User: The target is a bacterial Crp/Fnr family transcriptional regulator, and the binder is a small designed protein of 85 residues. Here are the two starting sequences.
Target: MHFVPKQQKLAADQQRLLDLFDRLDSQQRQTLLSFAAFLSSQESVESEPEEEGIHEPKQIERPQEESVVKAIKRLSESYFMLERERLLDETSSLMMAHMMQGRDAESVIDELEALFARHYQNYLDDR
Starting binder: SSEEEEEEEIERIARKYKMDRDVLERLRGLVEEIRRRLRRGEARGSEELEEEVRELLEEGRIDWDAFLDIAELFLKVIRRERRRR

Folding the sequences together gives this model.
Amino acid sequence: MHFVPKQQKLAADQQRLLDLFDRLDSQQRQTLLSFAAFLSSQESVESEPEEEGIHEPKQIERPQEESVVKAIKRLSESYFMLERERLLDETSSLMMAHMMQGRDAESVIDELEALFARHYQNYLDDR
Amino acid sequence: SSEEEEEEEIERIARKYKMDRDVLERLRGLVEEIRRRLRRGEARGSEELEEEVRELLEEGRIDWDAFLDIAELFLKVIRRERRRR
Repeated sequence: MHFVPKQQKLAADQQRLLDLFDRLDSQQRQTLLSFAAFLSSQESVESEPEEEGIHEPKQIERPQEESVVKAIKRLSESYFMLERERLLDETSSLMMAHMMQGRDAESVIDELEALFARHYQNYLDDR
Repeated sequence: SSEEEEEEEIERIARKYKMDRDVLERLRGLVEEIRRRLRRGEARGSEELEEEVRELLEEGRIDWDAFLDIAELFLKVIRRERRRR
């Protein structure tokens, strides 16, 4: 009679983690949880105190001469609140346009800045 | 040689991100294809290379940091091949 209500579909990595956890004994589960807690505290920028507001981009000046890779690193740091997985496809395309199709770095960096700004606007709209 | 330096960098990246053998061989293939195209003077027709990198990203086989390191490797390969000419 009782069937757990379907609350949400789990992501593939979440389901895989649960499957592994089910196979562990209690001591192994404790070790895994301790490690997960350690990783969470080490990379817990997302758990900044008081996630009450909208994060604003860090103001990092664009150097006069900059490689495309440096620009992506700078923009990623400025727009730290953005989900990088959503940016991967478009940044990959721009990087390859620079490297293989001969597009100049300044033009590609201009497009990268517009790309990050557009995704930041989406972030604002989704809040 | 520069090819030895590039292979060492590939292996460094593979160790850093714990890449499986399939991803490592695809990365080696990409570096070799870049060299081959530059030696033939082809700057265009890179869509296959873009698709291969995109597939790695879409499959979740590489993350953001790996992508940046791979991009930097490709830039080094391109600069070295252009200096040979």
How does the starting design sit on the target?

Advisor: Two binder helices, 3 and 4, do most of the work, lying against helices of the target. The surface they cover is largely greasy, with target Val69, Ile72, Leu88 and a run of methionines (Met95, Met96, Met99, Met100), edged by charged residues such as Lys73, Arg84 and Asp89. On the binder, Trp64 reaches Ile72, Arg84, Leu88 and Thr91 and hydrogen-bonds to Ser76. Phe67, Leu68, Ala71, Phe74, Leu75 and Ile78 continue along helix 4. From helix 3, Leu49 and Glu50 meet the methionines, Leu57 meets Leu88, and Arg54 forms a salt bridge with Asp89. Everything said here about structure and binding comes from computer models, not from experiments.

User: Start with helix 4. What is the expected affinity change for the F74L variant?

Advisor: None to speak of, by prediction. Binder Phe74 rests against target Met99, and Leu74 does the same. Both side chains are greasy, which probably suffices beside a methionine. The current lead keeps Phe74.

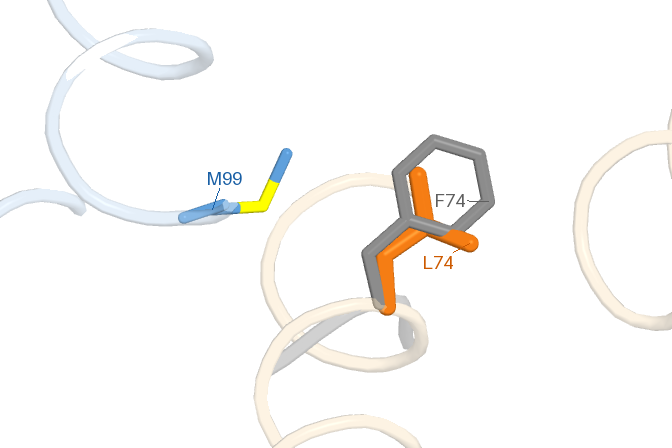
F74L is shown with the old side chain in gray, the new one in orange and target Met99 in blue. Here and below, any dashes link polar atoms that lie close in one sampled model; only those that persist from model to model count as bonds in the text.

User: On helix 3, if I introduce L57I, does binding go down?

Advisor: No, it is predicted to go up. Residue 57 touches target Leu88 before and after, so the swap trades one greasy shape for another. Elsewhere, binder Phe67 gains contact with Met95, while Arg54 loses its salt bridge with Asp89 and Trp64 its hydrogen bond to Ser76. The added contact by Phe67 may help, but the contacts don't settle why the balance is favorable. Ile57 joins the current lead.

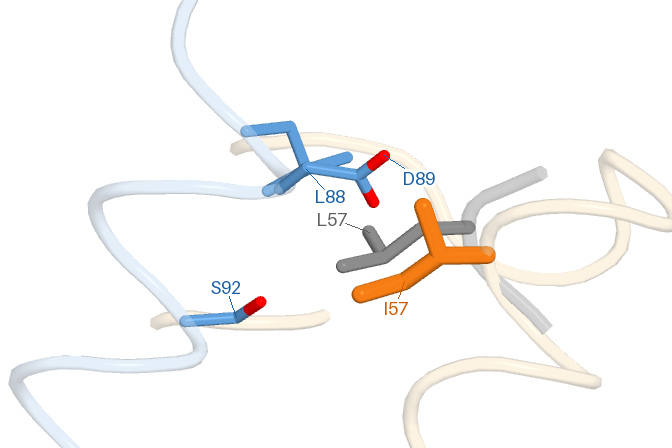
L57I is shown near target Leu88, Asp89 and Ser92.

User: The next step pairs two swaps, E50W + W64P. I'm worried they might wreck binding. Should I be?

Advisor: Yes, binding is predicted to worsen by a large margin. Before the change, binder Glu50 touches target Met96, and Trp64 spans Ile72, Ser76, Arg84, Leu87, Leu88 and Thr91. With both swaps in place, the model can't settle on a reliable placement, so no new contacts can be read. Proline is much smaller than tryptophan and has no aromatic ring, so it likely can't cover the same area, though the pair doesn't show which swap does the harm. Neither is carried forward.

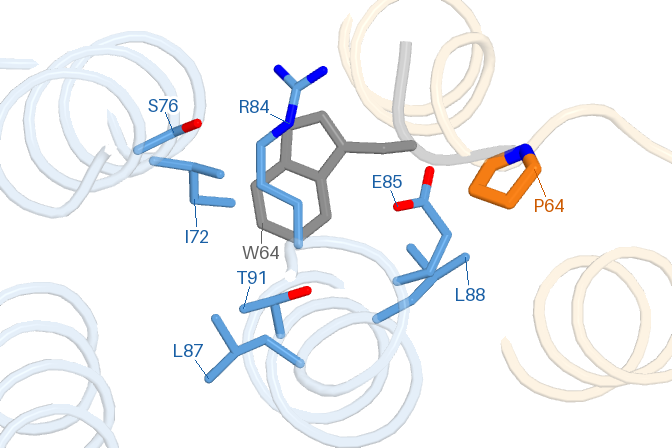
W64P is shown with the variant laid onto the earlier design's pose, near target Ile72, Ser76, Arg84, Glu85, Leu87, Leu88 and Thr91.

User: Claim: the S46A variant and the current lead bind the target about equally. True or false?

Advisor: False; the variant is predicted to bind far better. Residue 46, in the loop before helix 3, touches target Met100 as serine and still does as alanine. Losing a polar hydroxyl beside a greasy methionine plausibly helps. Still, the contacts don't account for so large a gain: Trp64 gives up Ser76, and binder Asp63 now sits near Glu85, which is also negative. Ala46 joins the current lead.

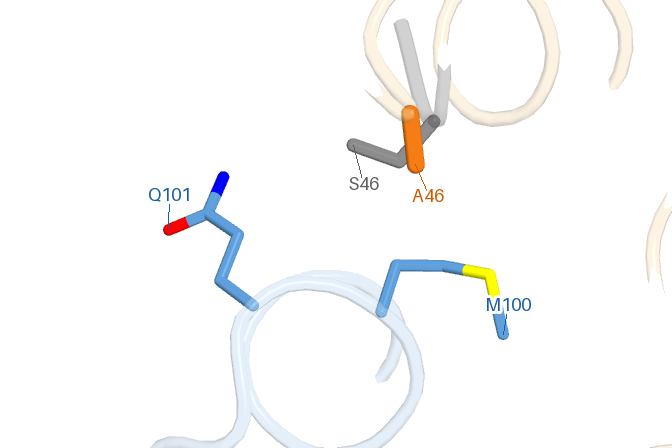
S46A is shown near target Met100 and Gln101.

User: Which direction does binding move with L75F?

Advisor: Downward, and far, according to the prediction. In the current lead, binder Leu75 touches target Met95 and Met99. Phe75 reaches those two plus Val69 and His98, so more contact comes with a worse result. The likely reason is size: the larger ring may be hard to fit in this part of the interface. Leu75 stays.

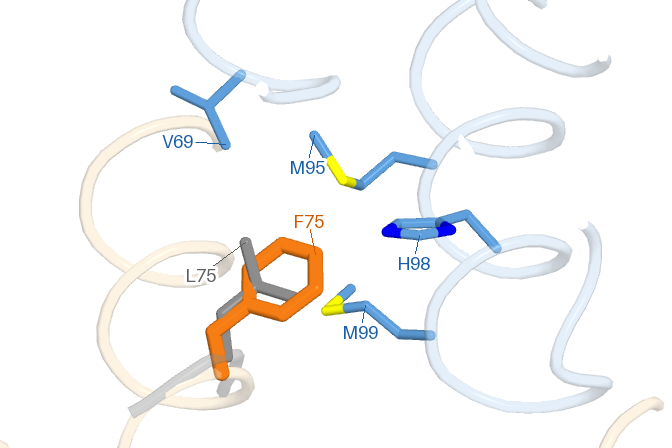
L75F is shown near target Val69, Met95, His98 and Met99.

User: Would you keep the E50Y + D63L variant or drop it?

Advisor: Drop it; predicted binding suffers badly. Binder Glu50 touches target Met96 and hydrogen-bonds to Gln101. Tyr50 touches Met96 and Met99 but loses that hydrogen bond. Asp63, which sat near Glu85, becomes a leucine with no lasting contact. The whole binder also settles differently: Arg54 regains its salt bridge with Asp89, while Ile34 leaves Met100, Val53 leaves Met96, and Trp64 loses a backbone hydrogen bond to Glu85. Tyrosine's bulk may force the shift, but the two swaps can't be told apart here.

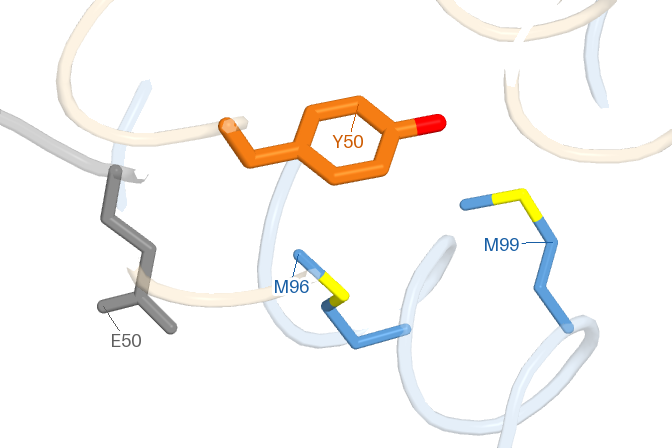
E50Y is shown with the old binder laid onto the new pose, near target Met96 and Met99.

User: What is the expected affinity change for the I57E + W64M variant?

Advisor: A decrease, predicted to be large. Binder Ile57 sits on target Leu88. Glu57 still touches it and hydrogen-bonds to Ser92, but it brings a negative charge close to Asp89, and that repulsion is a plausible cost. Met64 keeps Arg84, Leu87 and Leu88, yet loses Ile72, Thr91 and the backbone hydrogen bond to Glu85 that Trp64 has. How the loss divides between the swaps is unknown, and the current lead keeps Ile57 and Trp64.

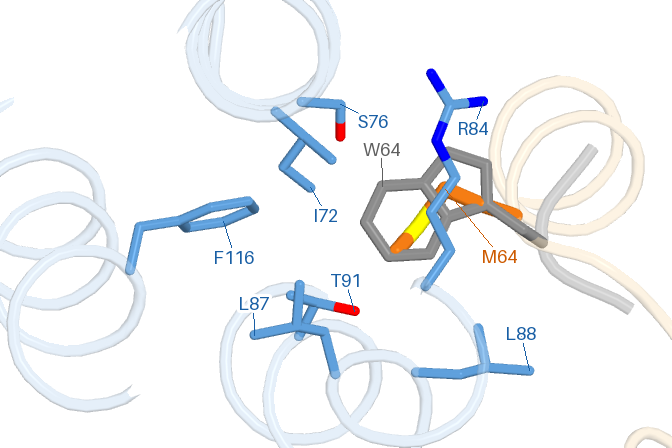
W64M is shown near target Ile72, Ser76, Arg84, Leu87, Leu88, Thr91 and Phe116.

User: If I introduce R79D, near the end of helix 4, does binding go down?

Advisor: No, it is predicted to hold steady. Neither Arg79 nor Asp79 makes a lasting contact with the target, so even a full charge reversal probably has little to act on. Trp64 picks up Ser76 and Phe116, with no visible benefit. Arg79 stays.

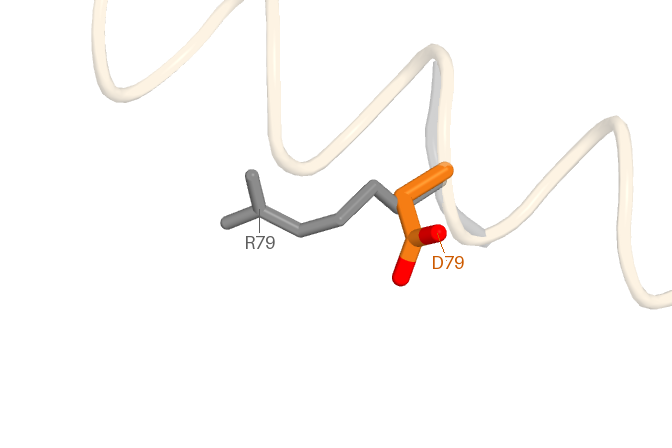
R79D is shown, with no target residue close enough to be drawn.

User: Back to position 74, this time with F74I. I'm worried it might wreck binding. Should I be?

Advisor: Yes, binding is predicted to worsen by a large margin. Ile74 still touches target Met99, just as Phe74 does, so the direct contact doesn't explain the drop. Losses appear elsewhere on the binder: Ile34 leaves Met100, Val53 leaves Met96, and Glu50 loses its hydrogen bond to Gln101. Arg54 and Trp64 recover their polar links to Asp89 and Ser76, but that isn't enough. Isoleucine branches right next to the backbone, unlike leucine or phenylalanine, and that shape may fit poorly here. Phe74 stays.

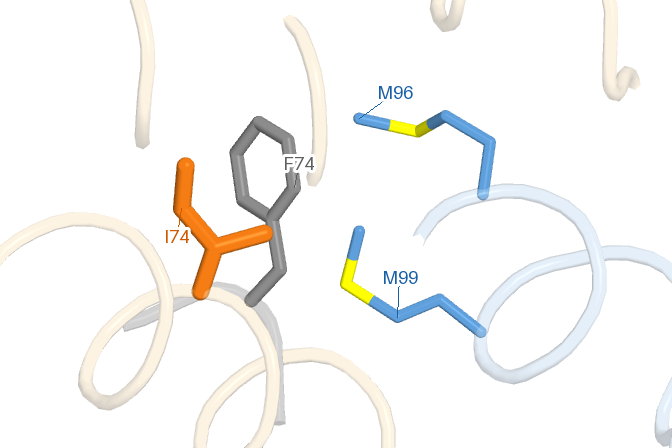
F74I is shown near target Met96 and Met99.

User: Claim: the W64F + A71S variant and the current lead bind the target about equally. True or false?

Advisor: False; the variant is predicted to bind better. Binder Phe64 keeps Ile72, Arg84, Leu88 and Thr91 on the target, along with the backbone hydrogen bond to Glu85, and gives up only Leu87. Ser71 holds Met95, as Ala71 does, and adds Met99, while neighboring Leu75 lets go of Met95. A smaller aromatic ring seems able to do tryptophan's job, but the gain belongs to the pair. Phe64 and Ser71 both join the current lead.

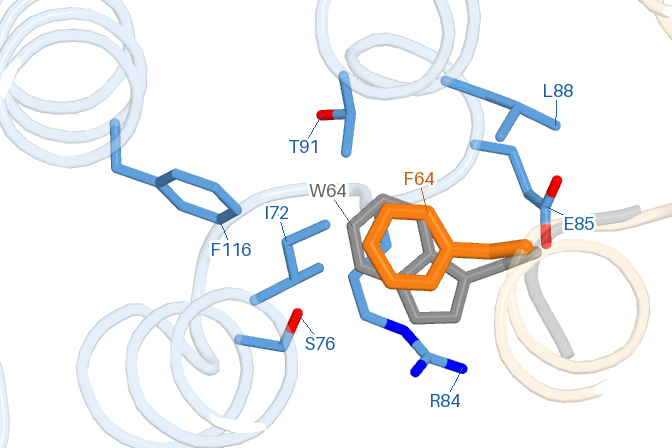
W64F is shown near target Ile72, Ser76, Arg84, Glu85, Leu88, Thr91 and Phe116.

User: Which direction does binding move with R79A?

Advisor: Nowhere; it is predicted to stay flat. Arg79 makes no lasting contact with the target, and neither does Ala79. Removing the charge probably matters little because the side chain isn't part of the interface. The current lead is unchanged.

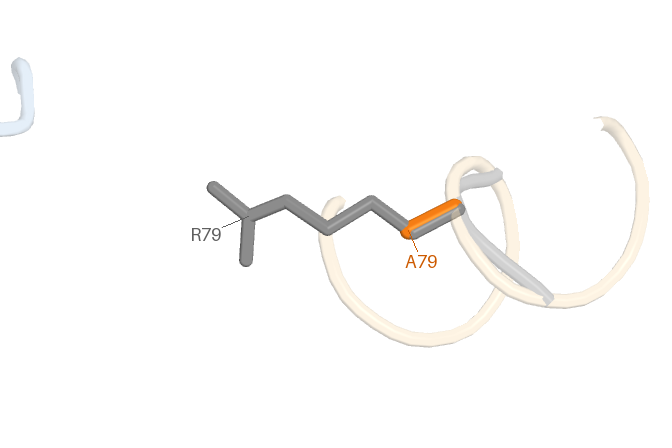
R79A is shown, with no target residue close enough to be drawn.

User: Would you keep the E9A + I10V variant, over in helix 1, or drop it?

Advisor: Either way; predicted binding doesn't shift. Glu9 and Ile10 don't touch the target, and their replacements don't either. Both changes are modest and away from the contact surface, which likely explains the quiet result. The current lead keeps the original pair.

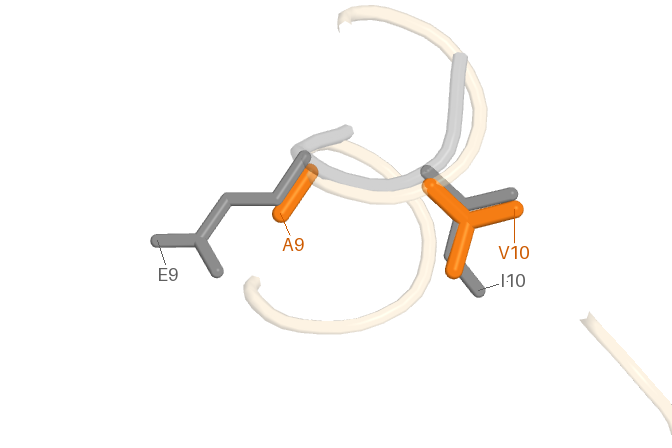
E9A and I10V are shown, with no target residue close enough to be drawn.

User: What is the expected affinity change for the R54L + D63T variant?

Advisor: A decrease, by prediction. In the current lead, binder Arg54 has no lasting contact, and Asp63 sits near target Glu85. Leu54 now lies against Asp89, and Thr63 only grazes Glu85 and Leu88, while Phe64 loses Thr91. A greasy leucine is a poor chemical partner for a charged aspartate, which may be part of the cost, but this step can't separate the two swaps. Arg54 and Asp63 stay.

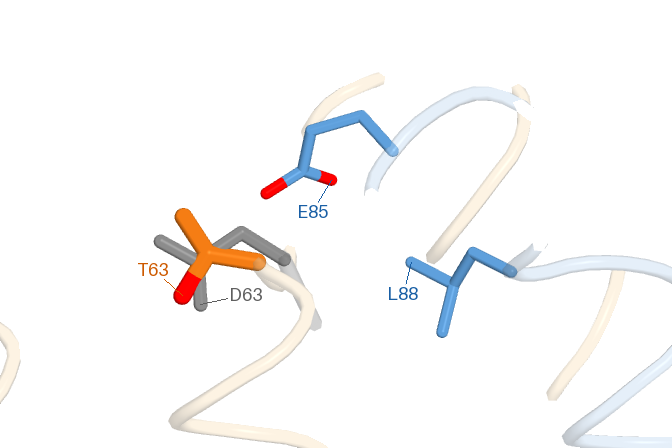
D63T is shown near target Glu85 and Leu88.

User: If I introduce S71Y, does binding go down?

Advisor: Yes, it is predicted to drop. Binder Ser71 touches target Met95 and Met99. Tyr71 keeps both and adds Val68 and Val69, and Phe67 gains Met96, but Ile34 loses Met100. As the extra contacts don't pay off, the likeliest problem is bulk: a large ring where a small side chain sat. Ser71 stays.

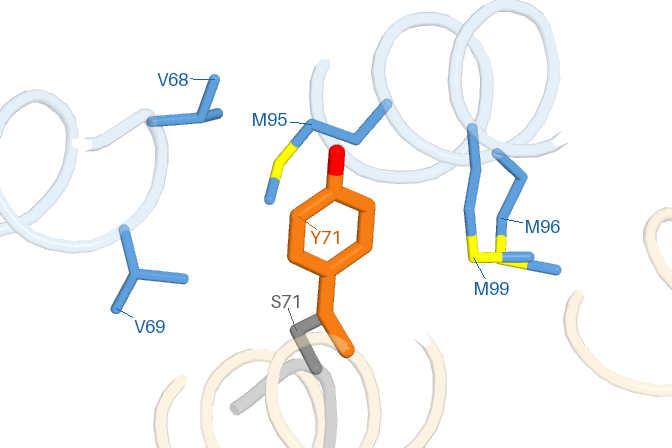
S71Y is shown near target Val68, Val69, Met95, Met96 and Met99.

User: I'm worried F67M + E72L might wreck binding. Should I be?

Advisor: Yes, binding is predicted to worsen. Binder Phe67 touches target Leu88, Ser92 and Met95; Met67 keeps the first two but loses Met95. Residue 72 touches Val69 as glutamate and as leucine. The lost contact and the missing aromatic ring at 67 are a reasonable suspicion, though the paired swaps leave the blame open. Phe67 and Glu72 stay.

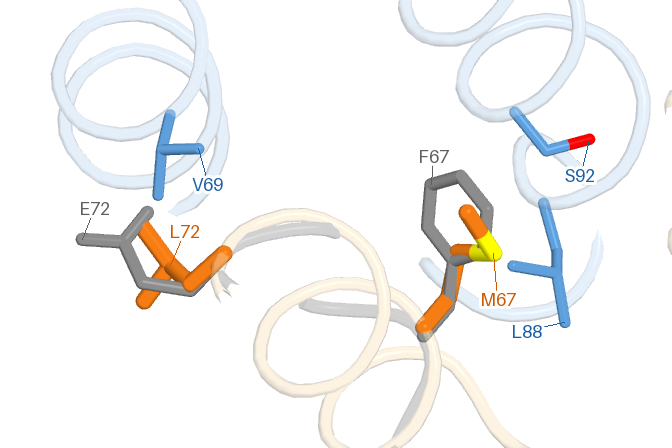
F67M and E72L are shown with the old binder laid onto the new pose, near target Val69, Leu88 and Ser92.

User: F74L again, now on the improved background. Claim: the variant and the current lead bind the target about equally. True or false?

Advisor: True, about equally, by prediction. Leu74 again takes over Phe74's contact with target Met99. That matches the earlier test of the same swap: an aromatic ring doesn't seem essential here. Phe74 remains in the current lead.

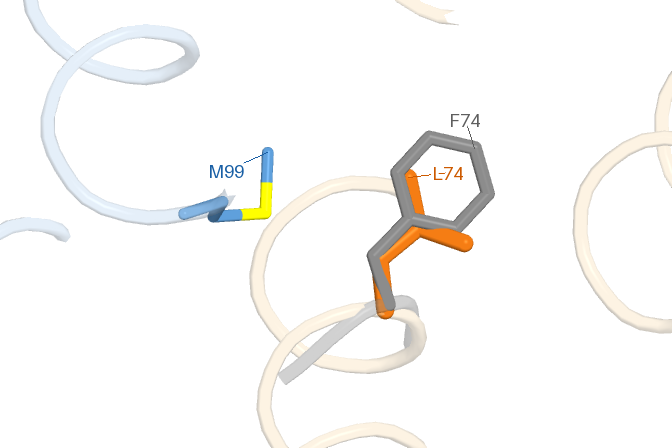
F74L is shown on the updated binder, near target Met99.

User: Which direction does binding move with G45L + V53I?

Advisor: Upward, according to the prediction. Gly45, in the loop before helix 3, makes no lasting contact. Leu45 touches target Met100, and its backbone hydrogen-bonds with the backbone of Met100. Ile53 keeps Val53's contact with Met96. Phe74 also gains Met100, while Ile34 loses it. More greasy surface facing the methionines is a plausible reason, with credit shared by the pair. Leu45 and Ile53 join the current lead.

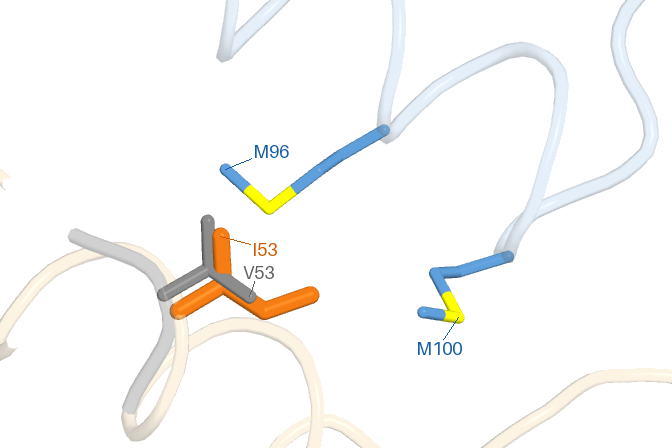
V53I is shown near target Met96 and Met100.

User: Would you keep the E47A variant or drop it?

Advisor: Either way; predicted binding doesn't shift. Glu47, at the start of helix 3, has no lasting contact with the target, and Ala47 has none either. Its charge seems to have no close partner to lose. The current lead keeps Glu47.

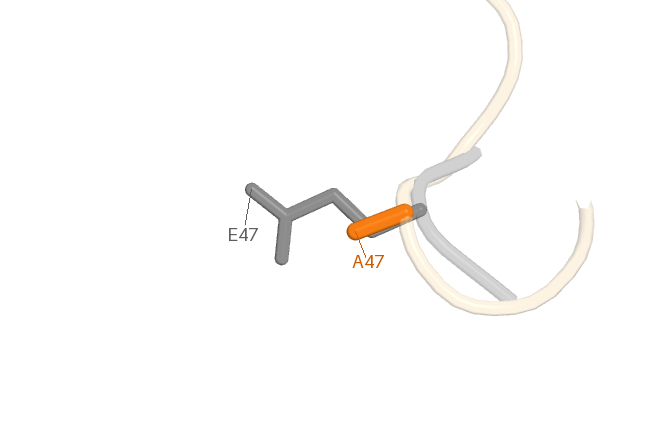
E47A is shown, with no target residue close enough to be drawn.

User: What is the expected affinity change for D63T on its own?

Advisor: None to speak of, by prediction. Binder Asp63 sits near target Glu85, two negative charges together, whereas Thr63 is neutral and only skims Glu85 and Leu88. Relieving the repulsion might be expected to help, but no gain appears, so it probably costs little here. Asp63 stays.

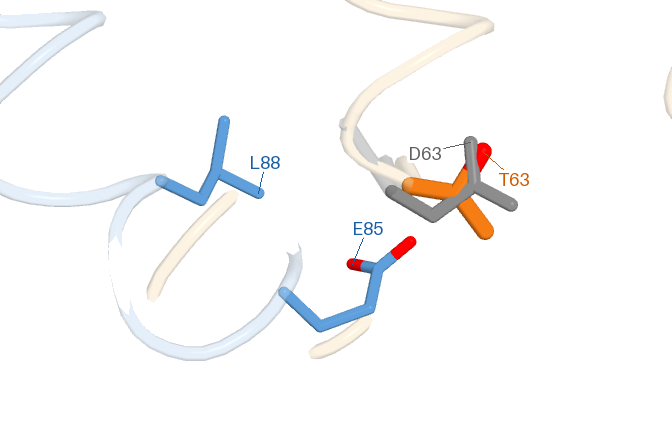
D63T is shown with the old binder laid onto the new pose, near target Glu85 and Leu88.

User: Which design comes out best overall?

Advisor: The one carrying G45L + S46A + V53I + L57I + W64F + A71S, predicted to bind far better than the starting design.
Best design: SSEEEEEEEIERIARKYKMDRDVLERLRGLVEEIRRRLRRGEARLAEELEEEIRELIEEGRIDFDAFLDISELFLKVIRRERRRR

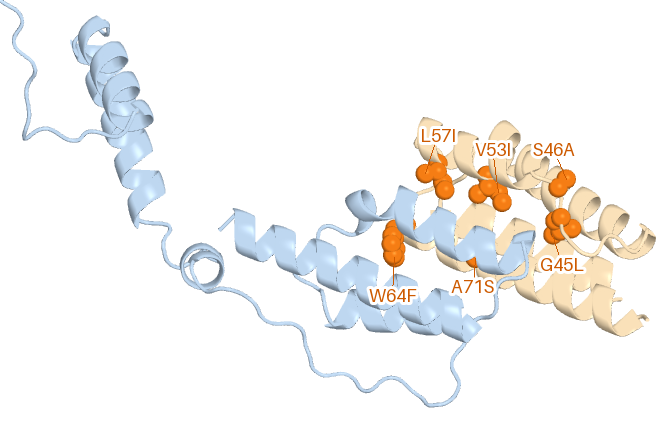
The whole complex is shown with the target in pale blue, the binder in pale orange, and the side chains that differ from the start as orange spheres.

User: So what does this target want from a binder?

Advisor: The predictions favor a greasy face on helices 3 and 4, closely fitted to the target's methionines and Leu88.

On helix 4, they favor phenylalanine at 64, which covers Ile72, Arg84, Leu88 and Thr91, though its gain came together with Ser71. Phe67 is worth keeping on Leu88, Ser92 and Met95. Position 71 seems to want something small, since tyrosine hurts. Position 75 favors leucine over phenylalanine. Position 74 accepts phenylalanine or leucine against Met99, but isoleucine, tried on an earlier lead, is predicted to be much worse.

On helix 3 and the loop before it, isoleucine at 57 suits Leu88, and alanine at 46 brings a large predicted gain that the contacts only partly explain. Leu45 and Ile53 help as a pair, facing Met100 and Met96. Glu50 is best left alone: it touches methionines and hydrogen-bonds to Gln101, and both variants with an aromatic there fare far worse, each alongside a second swap.

The predictions advise against bulk at 71 and 75, and give reason for caution about a negative charge at 57, near Asp89, or replacing the aromatic at 64 with proline or methionine. Those last warnings rest on paired swaps. R54L is also suspect: it fell in a pair with D63T, which is neutral alone on a later lead.

Positions 9, 10, 47 and 79 lie outside the contacts, and the swaps tried there leave predicted binding unchanged. More contact isn't automatically better, either: L75F and S71Y both touch more of the target, and both are predicted to bind worse.